# Fitting a minibinder to a fibronectin type III-like domain

The target is a fibronectin type III-like domain-containing protein from Bacteroidota, possibly just one domain of it. Its site combines a patch of strands with neighbouring loops.

Target sequence: MKEEDKVRNRDYTLYEEGIYVGYRHFDRAGLEVAYPFGYGLSYTDFGFSDLNVVVVNDTINISFSIQNTGELPGKEVAQVYVSKPNSTIDRPEKELKAFAKTKMLGAGETEVIALKVPIKELSYWNESISGWMLEPGAYTIRLGNSSRTIKLESFLEL

Our 63-residue binder has an N-terminal loop and two helices.

Starting sequence: GPSDYAPFSEEQLRAFYARVRERLAEAKEAYARASSRGTEKALIEMLIEDYEEILRDIEELLQ

Structure prediction before any mutation:
């Protein structure tokens, strides 16, 4: 069982130090212990809405709206995390797969954001066939402004 | 640019500047200690660049 090469080649081996959070998942009881890493600088508030997730041509297309719901201008950084519930593969419970920064949004202003995640980015190395494979089943797409602050989620069967 | 901060009072600008400086220092420390290459490191790079731009913009307004 050689999941480590895929993990090392993608992002897993790159997590040795826990850059801005120390640890994201370190509790076997399923509790998420993650130090939030996000923009964290706004003197305003943001609302996330209209999350839409659809697969087209082996690519996950993710769209959503971000609105400045406060009174001062600001920017928000949206982060897309993907996880595979009940995975039989040794991998982190969730991984950051995409992010985007809004333009400076004035009070009440909304921006529509679109992101793409190729399905191949969810693959693992399967020793039995000496190739990359997608673990079949349900995946969870989570949208937030930090690893700990999830605003919207969607489910995708692959 | 600096005009993005026109609605901010001077007090708000100074408070925001101090907060951005703190977050920039934290981000640079995290980036320097990171052994990883990937999406999370790219996010930190983007944040550092954005924080530095914000500081320059606010410095121009507070001169």
């Amino acid at each position: 069982m050689k999941e480590e090469d895929k993990v090392r080649n993608r992002d897993y081996t790159l997590y040795e130090e826990g850059i801005y959070v120390g640890y994201r998942h370190f509790d076997r009881a399923g509790l998420e212990v993650a130090y939030p890493f996000g923009y964290g600088l706004s003197y305003t508030d943001f609302g996330f809405s209209d999350l839409n997730v659809v697969v087209v041509n082996d690519t996950i297309n993710i769209s959503f709206s971000i609105q400045n719901t406060g009174e001062l201008p600001g920017k928000e950084v949206a982060q897309v995390y993907v996880s595979k519930p009940n995975s039989t593969i040794d991998r982190p419970e969730k991984e950051l797969k995409a992010f985007a920064k809004t333009k400076m949004l004035g009070a009440g202003e909304t921006e529509v954001i679109a992101l793409k995640v190729p399905i191949k980015e969810l693959s693992y190395w399967n020793e039995s066939i000496s190739g990359w494979m997608l673990e079949p089943g349900a995946y969870t797409i989570r949208l937030g402004n930090s690893s700990r602050t999830i605003k919207l989620e969607s489910f995708l069967e692959l | 640019g600096p005009s993005d901060y026109a609605p901010f009072s001077e007090e708000q600008l100074r408070a925001f500047y101090a907060r951005v400086r703190e977050r920039l220092a934290e981000a640079k420390e995290a980036y320097a200690r990171a052994s990883s290459r990937g999406t999370e490191k790219a996010l930190i790079e983007m944040l550092i660049e954005d924080y530095e731009e914000i500081l320059r913009d606010i410095e121009e307004l507070l001169q």

Every structure and outcome here is computed, and no binding was measured. Each mutant carries edits to the binder and is compared with the baseline, the best design so far.

## Helix 2 and the strands

Does E40P+L43H reduce affinity for the target?

Result: Yes, predicted affinity falls sharply. Binder Glu40 hydrogen-bonds to target Tyr15, and binder Leu43 rests against target Gln79, Leu96 and Phe99. The mutant cannot be placed reliably. Proline may disturb the helix, and histidine may suit this greasy patch poorly.

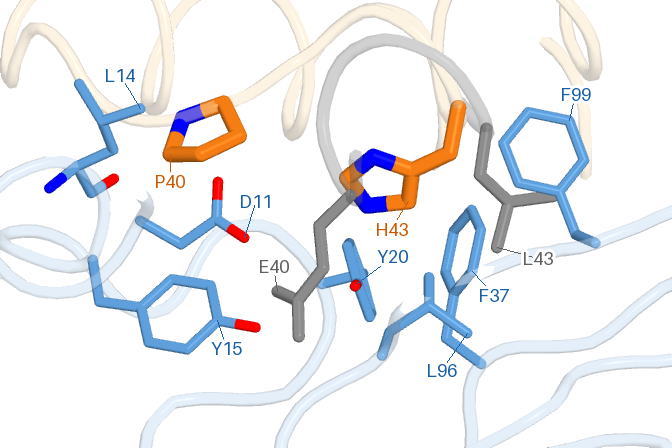
E40P+L43H on the earlier pose near target Tyr15, Leu96 and Phe99, with old side chains gray, new ones orange and target residues blue. Dashes in these pictures mark polar contacts in a single prediction; the text follows the consensus of the predictions, so the two can differ.

Is it true that R37M+L43Q would leave binding unaffected?

Result: No, modelled binding drops steeply. Binder Arg37 has no steady contact to lose, yet again no dependable pose emerges. Suspicion falls on the polar replacement for Leu43, though that edit is not isolated.

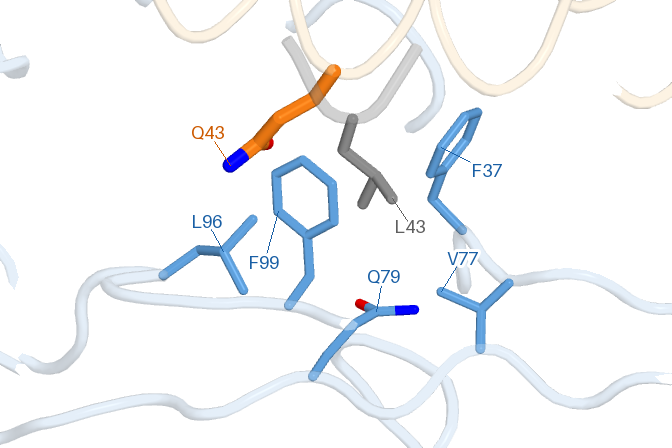
L43Q on the earlier pose, near target Gln79, Leu96 and Phe99.

## The N-terminal loop and both helices

Does P7E+F8Y+E26D bring stronger binding than the baseline?

Result: Yes, stronger binding is predicted, and this becomes the baseline. Binder Tyr8 keeps phenylalanine's contacts with target Leu72 and Pro73, adding target Tyr43 and a hydrogen bond to the Pro73 backbone. Binder Glu7 still meets Pro73, while position 26 stays off the interface. Tyrosine's hydroxyl plausibly explains the gain, which comes although binder Asp50 loses its salt bridge to target Lys75.

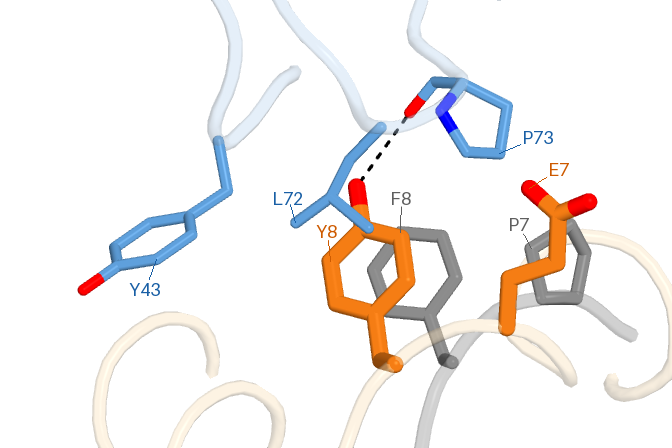
P7E+F8Y beside target Tyr43, Leu72 and Pro73.

Does the Y8H+F16M+T39V mutant bind more tightly than the baseline?

Result: No, less tightly in the prediction. Binder His8 keeps only target Leu72, and binder Met16 gives up target Leu41 and Ser42. These losses may outweigh binder Val39's added contact with target Ala98.

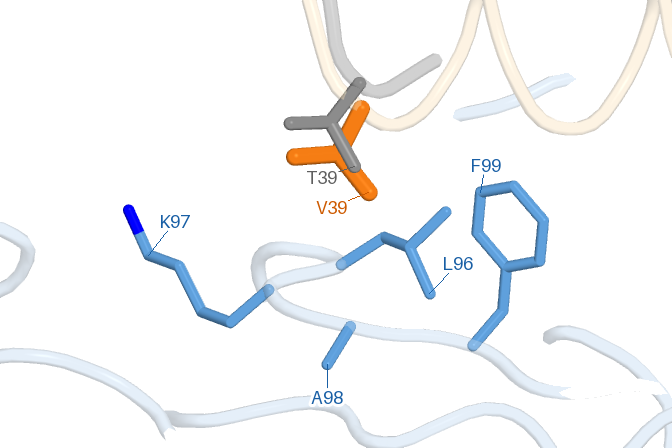
T39V near target Leu96, Lys97, Ala98 and Phe99, with the old binder on the new pose.

What do you think: does Y8H+A30M+L47Q hold the target more firmly?

Result: No, the computed hold is far weaker. Binder His8 touches only target Tyr43, and its loop lets go of target Pro73 and Met104. Binder Gln47 merely grazes target Tyr39, where leucine packed, while Met30 retains alanine's contact with target Phe37. A loosened loop and poorer hydrophobic packing may both contribute.

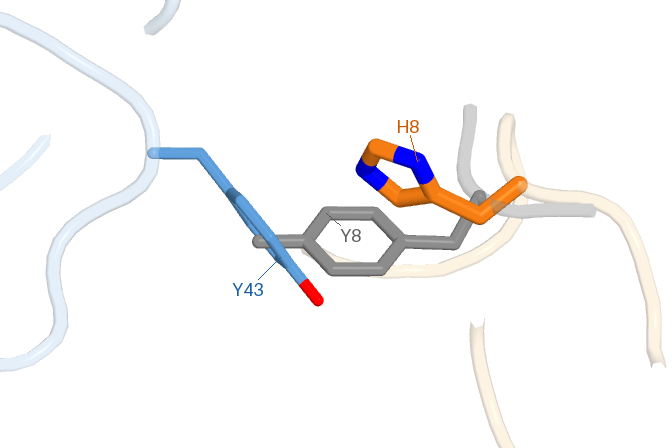
Y8H beside target Tyr43, with the old binder on the new pose.

Does A30L+I54T reduce affinity?

Result: No, predicted affinity increases, giving us a new baseline. Binder Leu30 loses alanine's contact with target Phe37, and binder position 54 goes from brushing target Leu41 to brushing target Tyr39 and Lys75. Neither explains the gain directly. The shifted pose restores binder Asp50's salt bridge to Lys75, which may help.

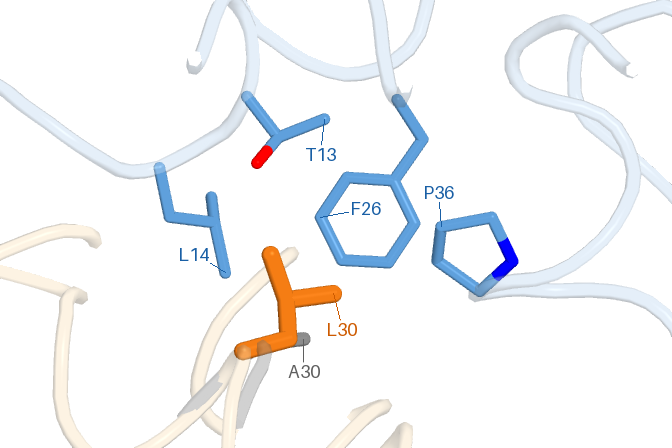
A30L near target Leu14, Phe26 and Pro36, with the old binder on the new pose.

Is it true that D26E+R33K would leave binding unaffected?

Result: Yes, modelled binding is essentially unchanged, so the baseline stays. Both helix 1 edits preserve charge, and neither position steadily touches the target before or after.

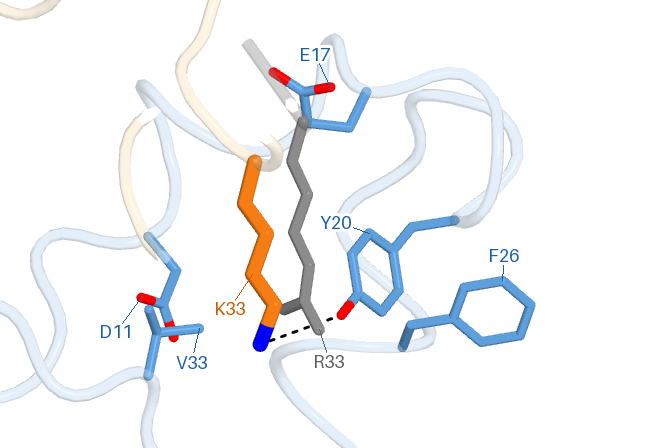
R33K with target Asp11, Glu17 and Tyr20.

Does Y8L+A15I+T54V bring stronger binding?

Result: No, predicted binding weakens greatly. Binder Leu8 trades target Leu72 and Pro73 for target Tyr43, and its side chain cannot hydrogen-bond. Binder Ile15 loses alanine's contact with Tyr43, Val54 makes no steady contact, and binder Asp50 releases target Tyr39 and Lys75. The damage seems spread across the interface.

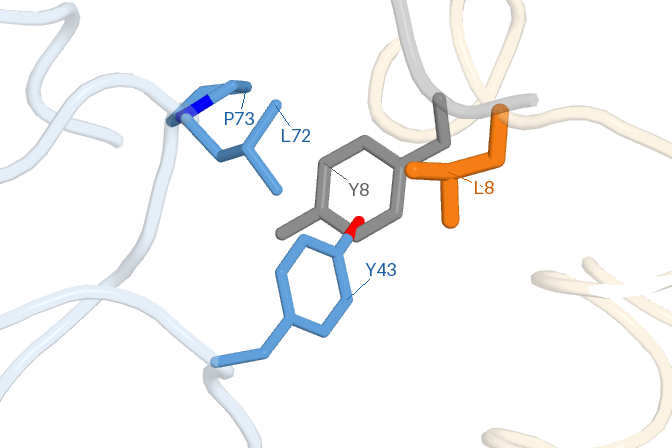
Y8L beside target Tyr43, Leu72 and Pro73.

## The helical face across loops and strands

Does the Q12K+R23F+L43R mutant bind more tightly?

Result: No, it is predicted to bind far less tightly. Binder Arg43 keeps leucine's neighbours and adds hydrogen bonds to target Gln79 and Tyr81, while binder Lys12 adds target Leu72. But binder Phe23 loses arginine's hydrogen bond to the target Gly38 backbone and its packing against target Leu41. That loss, or a charge on the hydrophobic patch, may outweigh the new bonds.

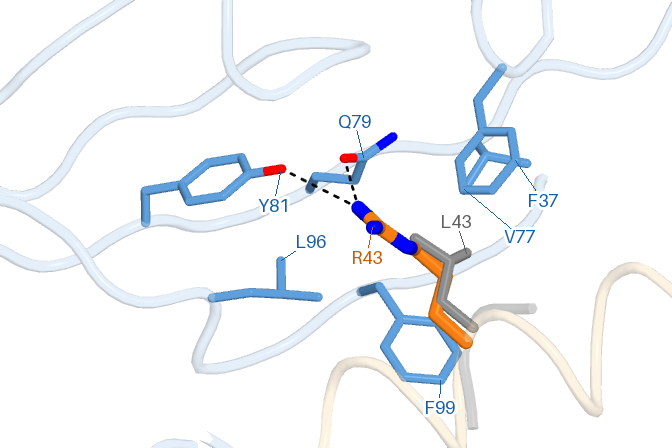
L43R among target Gln79, Tyr81, Leu96 and Phe99.

Would you say R23M+E40L+L43V holds the target more firmly?

Result: No, the modelled hold is much looser. Binder Met23 loses the bond to target Gly38, and the shorter binder Val43 reaches only target Phe99. Binder position 40 moves from target Leu96 to Gly22 and Tyr23. Hydrophobicity without leucine's reach may be insufficient at binder position 43.

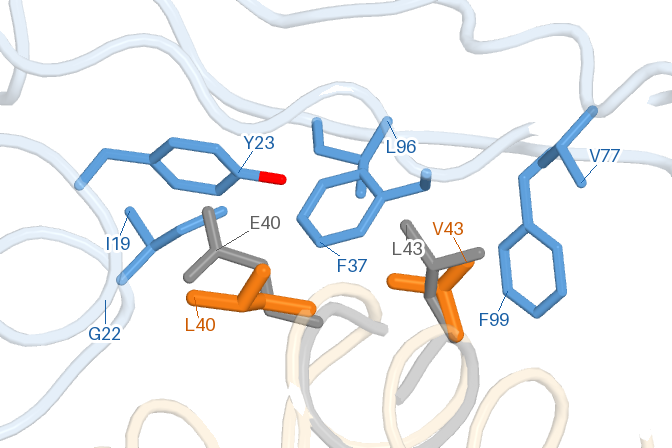
E40L+L43V near target Gly22, Tyr23, Leu96 and Phe99.

Does L30M+R37P+D50E reduce affinity?

Result: No, predicted affinity is steady, and the baseline stays. Binder Glu50 loses aspartate's hydrogen bond to target Tyr39 but keeps the salt bridges to target Lys75 and Lys101, suggesting that charge matters more. Binder Met30 gains target Phe37, and binder position 37 remains out of contact.

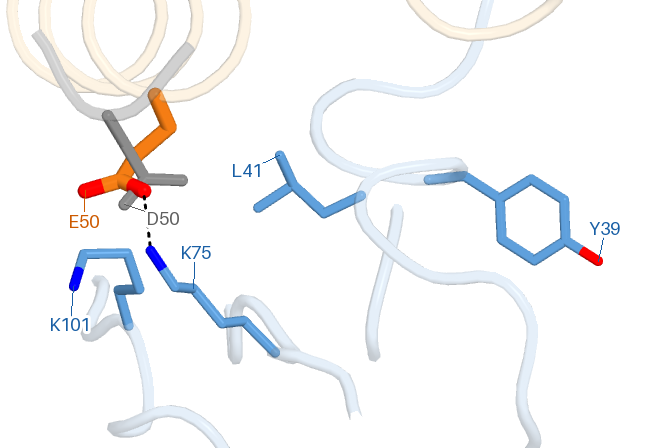
D50E among target Tyr39, Leu41, Lys75 and Lys101.

Is it true that A15V+R23E+D50R would leave binding unaffected?

Result: No, computed binding drops. Binder Arg50 hydrogen-bonds to the target Thr102 backbone but replaces the salt bridges with positive charge beside both lysines. Repulsion is a likely cost, though binder Glu23 also loses target Gly38, and binder Val15 only skims target Tyr43.

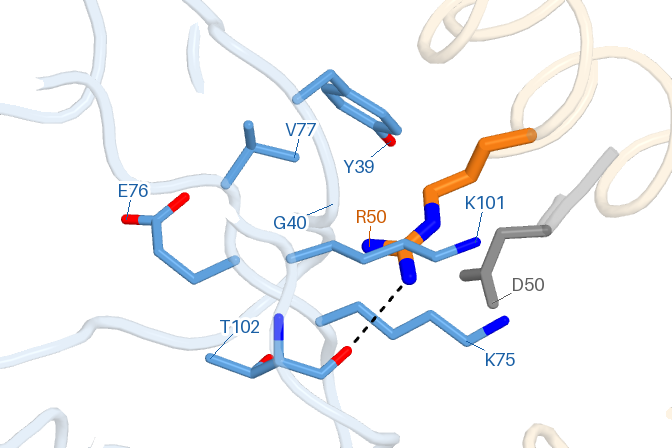
D50R near target Lys75, Lys101 and Thr102.

Does E7T+A34S+E40D bring stronger binding?

Result: No, predicted binding roughly matches the baseline, which we keep. Binder Thr7 eases off target Pro73, binder position 40 swaps target Leu96 for Phe37, and position 34 stays clear. Binder Asp50 and Tyr51 also lose target Tyr39, so these contacts appear negotiable.

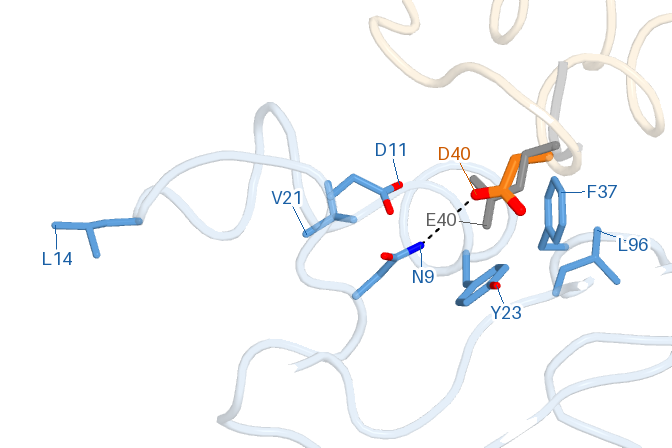
E40D near target Tyr23, Phe37 and Leu96.

Does the D26E+L30A+M46F mutant bind more tightly?

Result: No, less tightly as modelled. Binder Phe46 keeps target Phe99 and Lys101 but loses methionine's contact with target Val77, perhaps because a rigid ring adapts less well. Binder Glu26 stays clear, Ala30 regains target Phe37, and target Lys75 switches from binder Asp50 to Asp4. Undoing A30L could therefore share the blame.

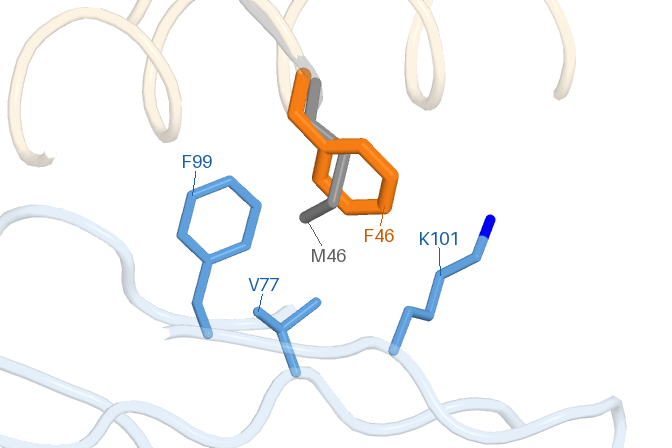
M46F beside target Val77, Phe99 and Lys101.

What is your guess: does A15S+A42V+L47Y hold the target more firmly?

Result: No, a weaker hold is expected. Where binder Leu47 makes only glancing contacts, tyrosine hydrogen-bonds to target Gln79 and the Gly38 backbone. Binder Val42 keeps target Phe99, while Ser15 nearly loses target Tyr43. The contacts leave the decline largely unexplained.

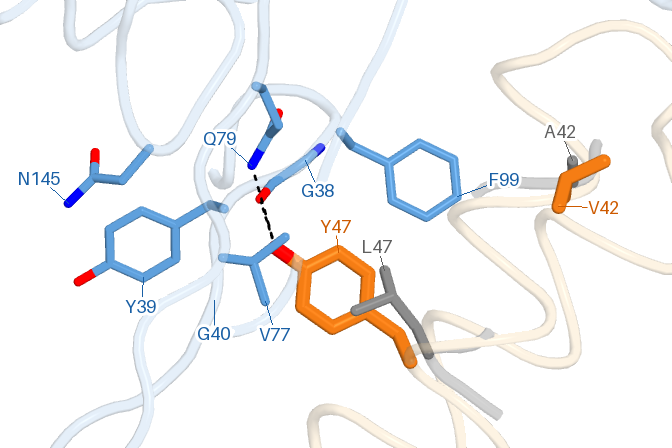
A42V+L47Y near target Gly38, Val77, Gln79 and Phe99.

## The N-terminal loop and helix 2

Does Y8I+I44K reduce affinity?

Result: Yes, predicted affinity falls steeply. Binder Ile8 loses all of tyrosine's contacts, Glu7 leaves target Pro73, and binder Asp50 parts from target Lys75. Binder position 44 has no steady contact either way, making Y8I the likelier cause, although lysine could disturb the binder's own packing.

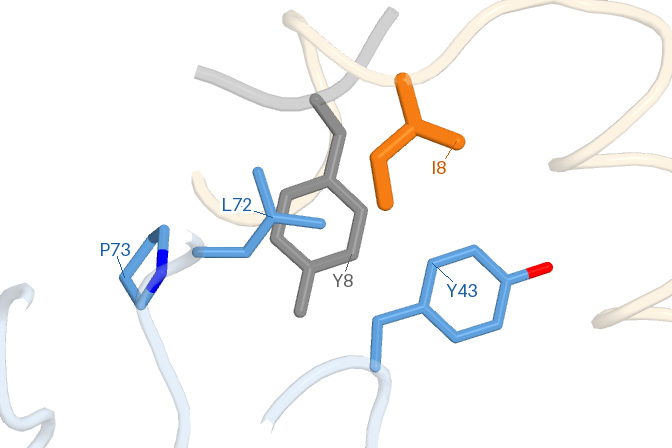
Y8I with target Tyr43, Leu72 and Pro73.

## The whole interface

The best design carries P7E+F8Y+E26D+A30L+I54T and is predicted to bind far better than the start.

Final sequence: GPSDYAEYSEEQLRAFYARVRERLADAKELYARASSRGTEKALIEMLIEDYEETLRDIEELLQ

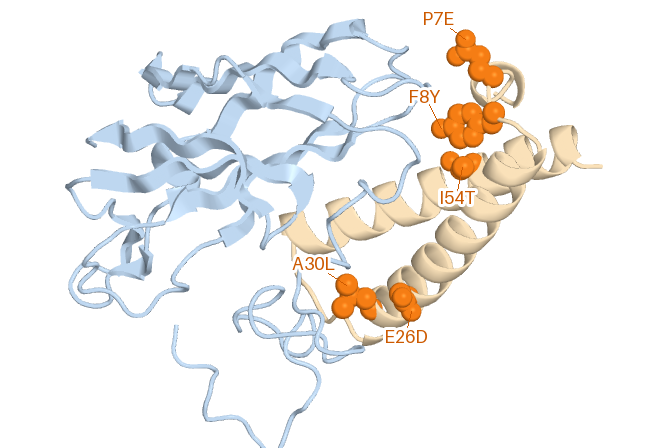
The final complex, with the target pale blue, the binder pale orange and changed side chains as orange spheres.

What does this target want? Since edits always come in groups, each preference is an inference.

The predictions favor tyrosine at binder position 8, lying against target Leu72 and Pro73 and hydrogen-bonding to the latter's backbone. They favor leucine at binder position 43, against target Leu96 and Phe99, with flexible binder Met46 reaching target Val77. They also favor binder Arg23 for the target Gly38 backbone, and either acidic residue at binder position 50 for target Lys75 and Lys101.

Conservative edits away from the interface appear tolerated. In the binder, the predictions argue against histidine or aliphatic residues at 8, polar or shorter residues at 43, replacing Arg23, and positive charge at 50, even when such edits bring new hydrogen bonds.